Changes to a minibinder against a putative gamma-glutamylcyclotransferase

The target was a putative gamma-glutamylcyclotransferase from Sordariales, and the sequence used may be a single domain of the protein.

Target sequence: MPSDPRPLFIYGALCAMPLLAWTMTGEATKIDQVRPLLRRAVVHGYKRCPLYGRDYPAAVPYANSSVDGYLLTPESTSQRRKLDDFEGEAYKIVQVAVTLDDGDGQSSGNIIEADMYVWDQNIETVDRGGRWDLDIFIEDRLEDRLDLFEGMELVGGGTDD

The binder was a 70-residue miniprotein that started from this sequence: GYEVETEKSEDGKTVEAWVLHEGKKYRLTYTFKNNKLRMEYEAEKEEDLEEAKRIAIRLLGFAMEILGLI

Predicted structure:
Amino acid sequence: MPSDPRPLFIYGALCAMPLLAWTMTGEATKIDQVRPLLRRAVVHGYKRCPLYGRDYPAAVPYANSSVDGYLLTPESTSQRRKLDDFEGEAYKIVQVAVTLDDGDGQSSGNIIEADMYVWDQNIETVDRGGRWDLDIFIEDRLEDRLDLFEGMELVGGGTDD
Amino acid sequence: GYEVETEKSEDGKTVEAWVLHEGKKYRLTYTFKNNKLRMEYEAEKEEDLEEAKRIAIRLLGFAMEILGLI
């Protein structure tokens, strides 16, 4: 567990705003609460790859490659923990230099140290030659994933939530 | 990681996971039935139920893979 809410670079399914909102707030419609926490960014030295048999990607070290995504600045340790819990045990967290992409025609990227989820399972699961596309995930998978999550029943052992 | 043992039911609709984490035991049950996912989380003590819930969420992706949902 992080001791303070370090910024987090996201690059995969969490970049879908309704899924990010659901993850952080429990409600997929609360996009206005999460979008202000994001700044466009790039991490060098990694590649976002598809995973065989899965609809989400993974970043792996990869020379001369980069990953576009967002720098997310959690407002609390609770928000950060929810993001970590969503990504689960398939990734390790590494510290990376994130270049902000302000997009005004100059190489104006401030560099911020942040955490990033990097694949921590069998490398044979990673499709290193493939391309994972967020728009395709949003079009083909997001609705089914949200329906599953929003309909999920949670039952605690001795106490109901 | 966690130290985790999993078992899928014979009808393929339930996955149980037994977790040992920091000396504490947790039992998690994921059931997919009638197009609904149910996540049950149990801890040895009531004070650990929030940790059980976090562990269940962290293992949800693996459970969904075992259940064929992703």

The site on the target combined a largely acidic stretch from D84 to E89, a loop bearing R54 and Y56, and a hydrophobic patch around L148, F149 and M152 that led into a strand, E153 to G156. The starting binder paired its fourth strand with that target strand and laid its helix across the rest of the site. All structures and binding outcomes described here were computed, and none was confirmed by measurement. Each candidate was made from the best design up to that point, the working design, and compared with it.

1. The I70->T variant was predicted to bind the target far better. At the binder's C-terminus, isoleucine had rested against target R145, whereas threonine lay against target R54 and hydrogen-bonded to the backbone of target G53. A small polar residue probably suited this loop, since it offers a hydroxyl that isoleucine lacks. Contacts also shifted elsewhere: binder R54 gained a salt bridge to target D85 and binder Y41 reached target L154, while binder E65 lost its hydrogen bond to target Y56. The benefit may therefore not have been wholly local. T70 was carried forward.

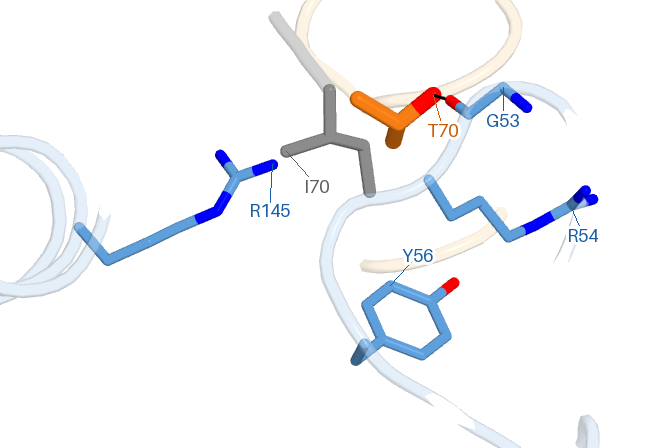
The I70->T change, with the old side chain in gray, the new one in orange, and target G53, R54, Y56 and R145 in blue. In every panel, a dashed line is a polar contact in that particular model; the discussion ignores those that don't recur across predictions.

2. Y2->Q + E40->V gave what was likely a poorer binder than the working design. Binder Y2 had packed against target E89, and glutamine replaced that packing with a hydrogen bond. Position 40 only grazed target V155 with either side chain. Binder R54 also lost its salt bridge to target D85, and binder R58 its backbone hydrogen bond to E89. The new polar contact may not have repaid those losses, but the effects of the two changes could not be separated. Neither was kept.

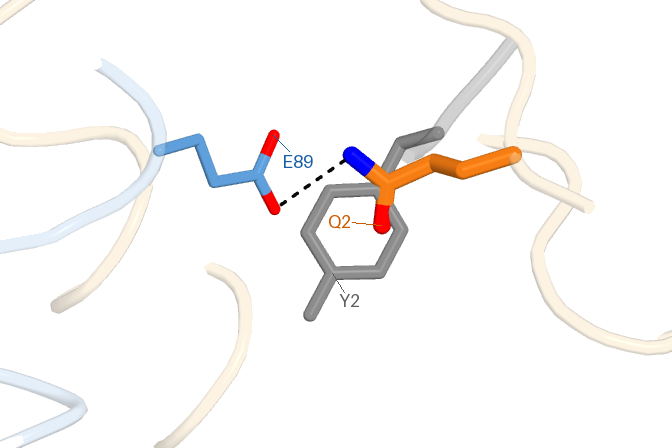
The Y2->Q change beside target E89.

3. With L49->I + L69->M installed, the candidate was predicted to be an inferior binder. Position 49, in the binder's helix, touched target G157 both before and after. Near the C-terminus, L69 had only brushed target R145, while methionine settled against target L148, and binder E40 gained contact with target V155. These added contacts did not explain the decline or show which change caused it. Both were dropped.

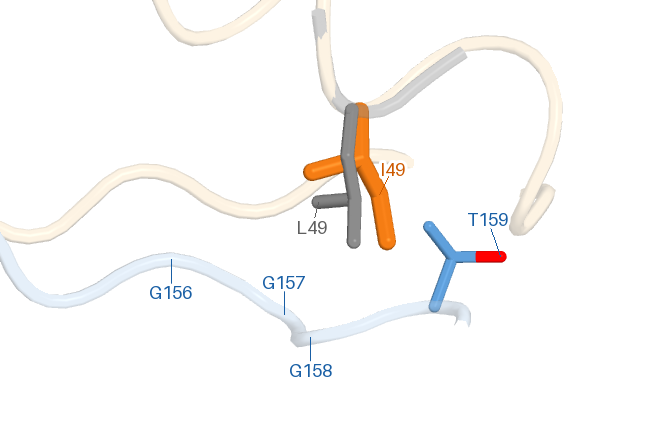
The L49->I change with target G156, G157, G158 and T159.

4. R58->E in the binder's helix strongly disfavored predicted binding. The arginine had lain against target D85 and E89, forming salt bridges with them and a backbone hydrogen bond with E89. The glutamate variant could not be placed reliably on the target, so it had no new contacts to interpret. Most plausibly, reversing the charge turned attraction into repulsion in front of this acidic stretch. R58 stayed.

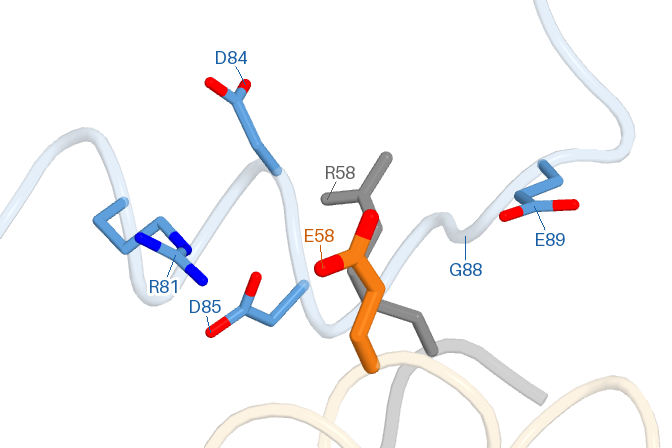
The R58->E change with target R81, D84, D85, G88 and E89.

5. Once L69->W was in the sequence, the computed affinity was much lower. Tryptophan exchanged leucine's glancing contact with target R145 for packing against target L148. Binder M39 picked up target M152, but binder L60 lost it, and binder T70 came away from target R54. Methionine at position 69 had also reached L148 in a poorer candidate, so drawing the tail toward that residue may have been unhelpful in itself. The working design kept its leucine.

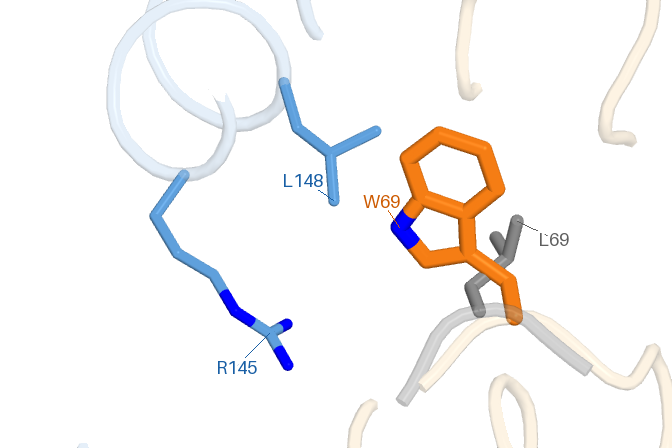
The L69->W change with target R145 and L148.

6. The L37->V variant was predicted to bind the target far worse. L37, in the binder's fourth strand, had rested its side chain on target M152 while its backbone paired with target E153. With valine, no trustworthy arrangement of the complex emerged. Valine generally suits strands, so I suspect that its shorter, differently branched side chain failed to fill the space leucine had occupied. The change was discarded.

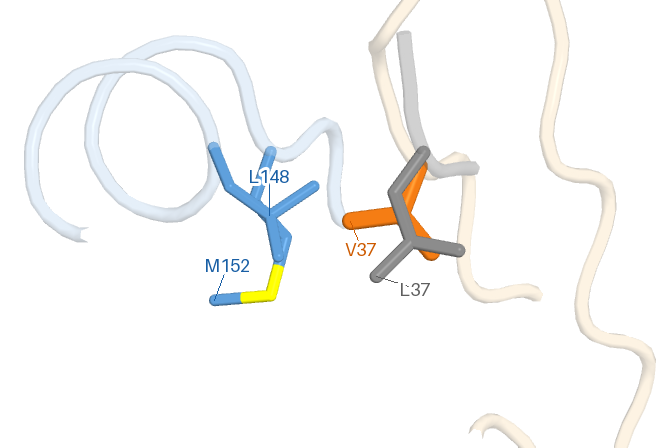
The L37->V change with target L148 and M152.

7. M64->Y produced what was likely a far poorer binder than the working design. The methionine had extended from the binder's helix onto target L148, but the tyrosine variant's position on the target was too uncertain to read. Methionine can bend to fit a hydrophobic surface, and a rigid ring with a polar tip may have found no room there. M64 was retained.

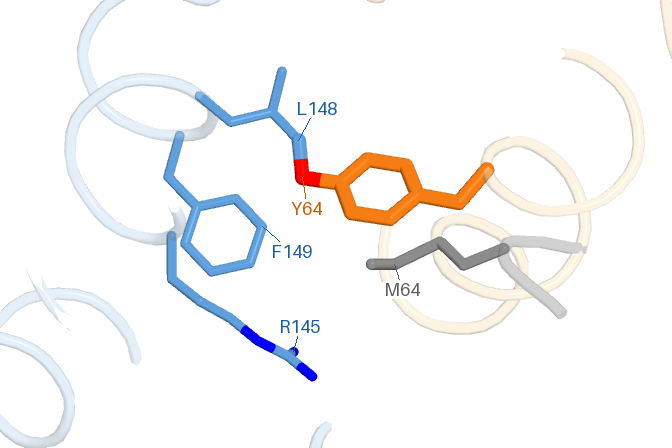
The M64->Y change with target R145, L148 and F149.

8. With I57->M in place, the candidate was expected to be a superior binder. This helix position packed against target D85 with either residue, so the contacts alone did not account for the gain. Methionine is longer and more flexible than isoleucine and is generally more comfortable in a helix, any of which might have helped. M57 joined T70 in the working design.

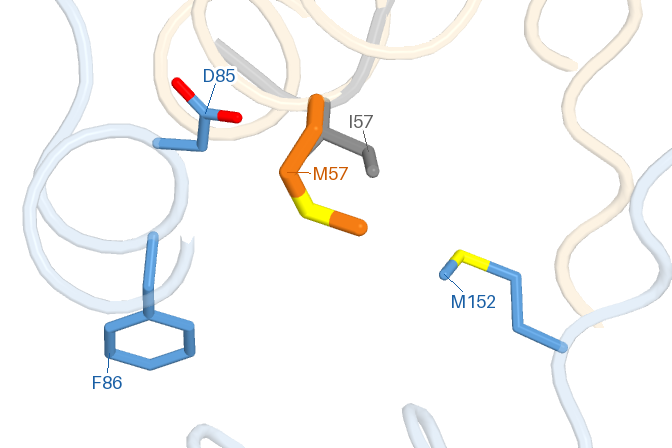
The I57->M change with target D85, F86 and M152.

9. E65->D in the binder's helix had an essentially neutral influence on modelled binding. Glutamate had both packed against target R54 and formed a salt bridge with it. The shorter aspartate gave up the packing but preserved the salt bridge, suggesting that the extra reach mattered little so long as the charges still met. The working design kept E65.

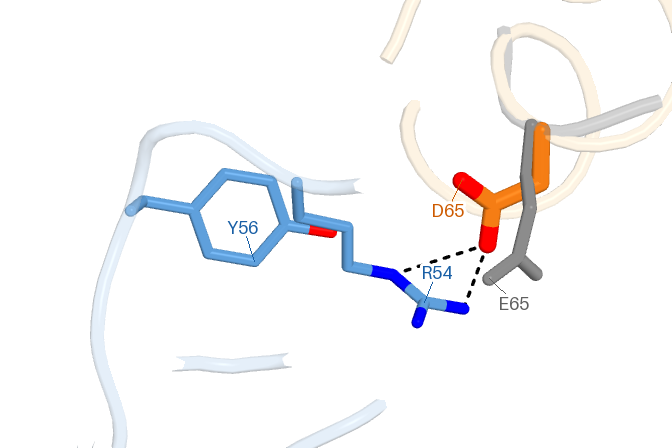
The E65->D change with target R54 and Y56.

10. Once M39->F was introduced, predicted affinity fell sharply. Binder M39 had sat in the middle of the paired strand, with backbone hydrogen bonds to target E153 and V155 and its side chain against target L154. Phenylalanine touched target M152 instead, those hydrogen bonds disappeared, and binder Y41 also lost contact with L154. The ring probably could not be accommodated without prising the strands apart, which is how a side chain can cost a design its backbone contacts. It was not adopted.

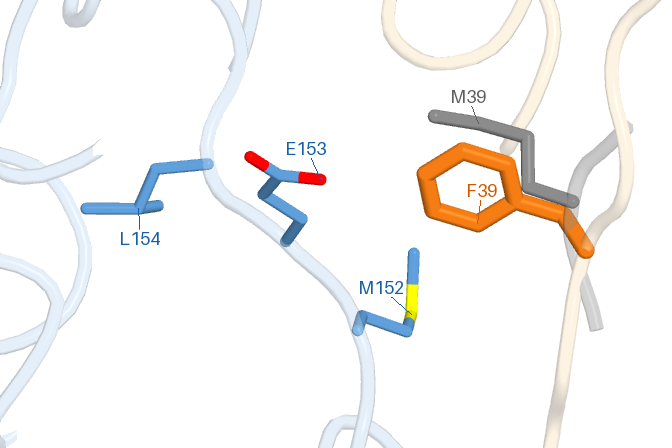
The M39->F change with target M152, E153 and L154.

11. The M39->I variant was predicted to bind about as well as the working design. Isoleucine preserved the backbone pairing and the contact with target L154, and added target M152. Around it, binder M57 moved from target D85 to M152 and L154, and binder K53 also reached L154, while binder L37 and R38 lost their packing on target L148 and E153, respectively. The gains and losses appeared to cancel, and this candidate did not replace the working design.

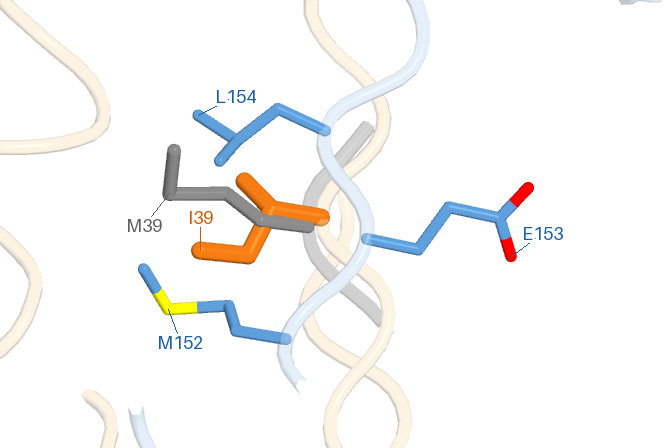
The M39->I change with target M152, E153 and L154.

12. Y2->L + Y41->F left the binder likely on par with the working design. Leucine packed against target E89 as tyrosine had. F41 still covered target L154, V155 and G156 and kept the backbone hydrogen bonds to V155 and G157, so the hydroxyl at this strand position seemed dispensable. Elsewhere, hydrophobic contacts with target F149 and M152 appeared, while binder R58 lost its salt bridge to target D85. Neither change was carried forward.

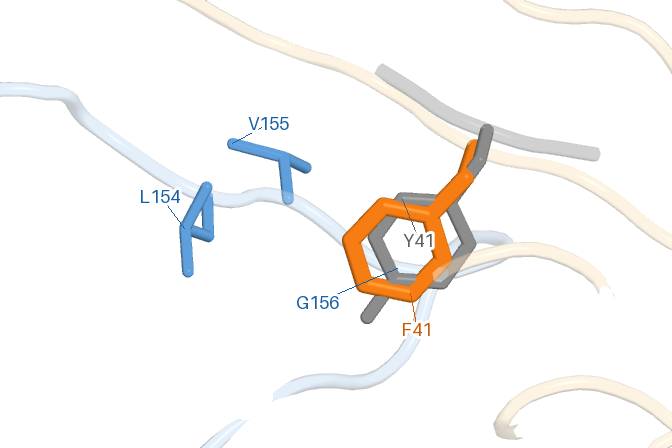
The Y41->F change with target L154, V155 and G156.

13. With L37->F installed, the candidate was computed to be a markedly inferior binder. Like leucine in the working design, phenylalanine lay against target L148 and M152 and paired its backbone with target E153. Binder L59 lost touch with target E89, but that hardly explained so large a drop. Since the smaller valine had also fared badly, position 37 may have demanded a close match to leucine's shape. L37 remained.

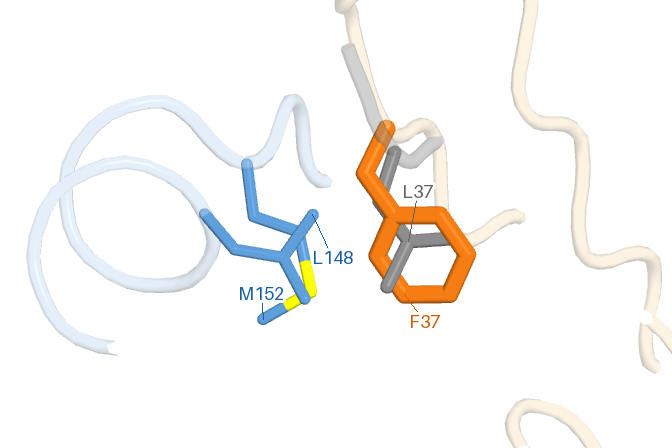
The L37->F change with target L148 and M152.

14. M39->I + G61->K within the binder's interface favored predicted binding. I39 repeated the repacking around target M152 and L154 seen in candidate 11. In the helix, G61 had made no lasting contact, whereas lysine lay against target Y56 and Y91, hydrogen-bonded to the backbone of target F86 and formed a salt bridge with target E87. Lysine suited that setting, with a hydrocarbon stem for the rings and a charged tip for the oxygens. Because M39->I alone had been neutral, the gain probably came from K61, although it was never tried without I39. Both changes entered the working design.

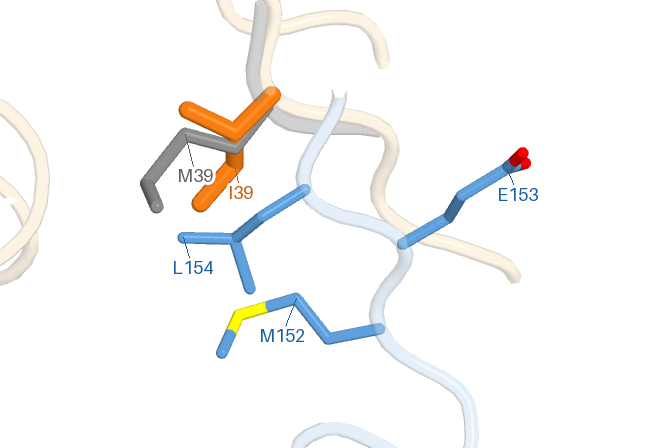
The M39->I change in this candidate, with target M152, E153 and L154.

15. Once E40->Q + L60->A were in the sequence, the expected affinity was lower. Binder position 40 still only skimmed target V155, but alanine at position 60 no longer reached target M152 as leucine had. Binder R38 regained its packing on target E153. The lost hydrophobic contact seemed the likelier cause, though neither change was tested alone and E40 had also been replaced in another poorer candidate. Both were set aside.

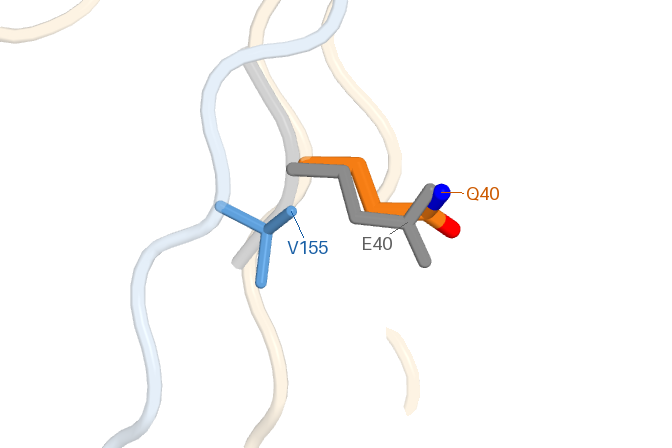
The E40->Q change beside target V155.

16. The E46->K variant was predicted to bind the target about as well as the working design. Neither glutamate nor lysine at this binder position made sustained contact with the target. Unlike the charge reversal at position 58, this one presumably lay too far from any partner to matter. It was not kept.

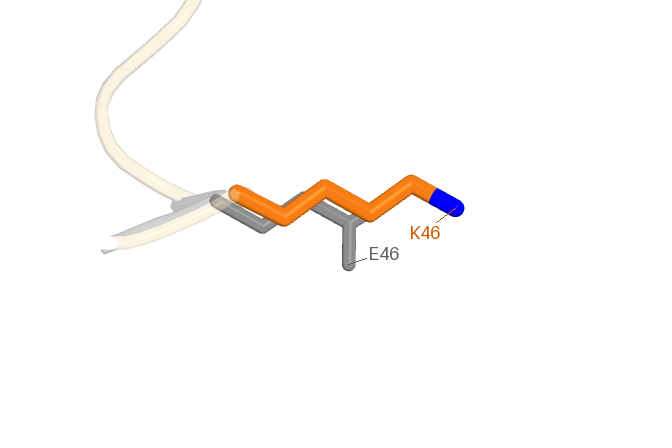
The E46->K change, with no target residue near enough to be drawn.

The best design overall was candidate 14, which carried M39->I + I57->M + G61->K + I70->T. It was predicted to bind far better than the starting design, and its interface was modelled with confidence.

Final sequence: GYEVETEKSEDGKTVEAWVLHEGKKYRLTYTFKNNKLRIEYEAEKEEDLEEAKRIAMRLLKFAMEILGLT

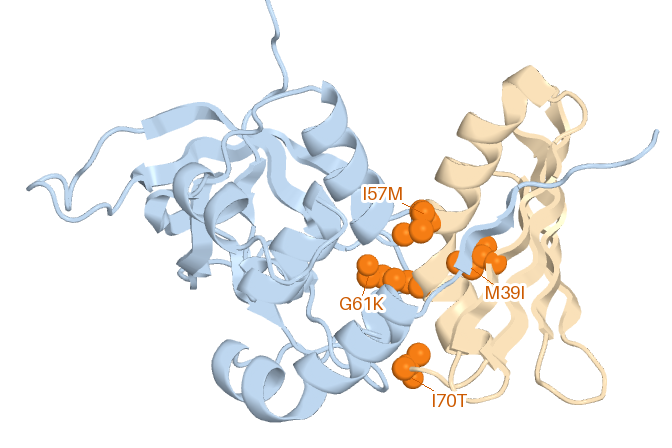
The whole final complex, with the target in pale blue, the binder in pale orange and the side chains that differ from the start as orange spheres.

Taken together, the predictions favored a binder whose strand paired with target E153 to G157 through the backbones of positions 37, 39 and 41. Along that strand they favored leucine at 37, accepted methionine or isoleucine at 39, and accepted tyrosine or phenylalanine at 41. Beside it, the binder's M57, L60 and M64 supplied nonaromatic hydrophobic side chains for target L148, F149, M152 and L154.

On the polar side, the predictions favored long, positively charged residues in the binder's helix: R58 for target D85 and E89, and K61 for target E87 and the nearby tyrosines. Either acidic residue served at binder position 65 opposite target R54, and a small polar threonine was preferred at 70 beside the same loop. They argued against a negative charge at binder position 58, aromatic bulk at 37, 39, 64 or 69, and a shortened side chain at 37 or, less certainly, at 60.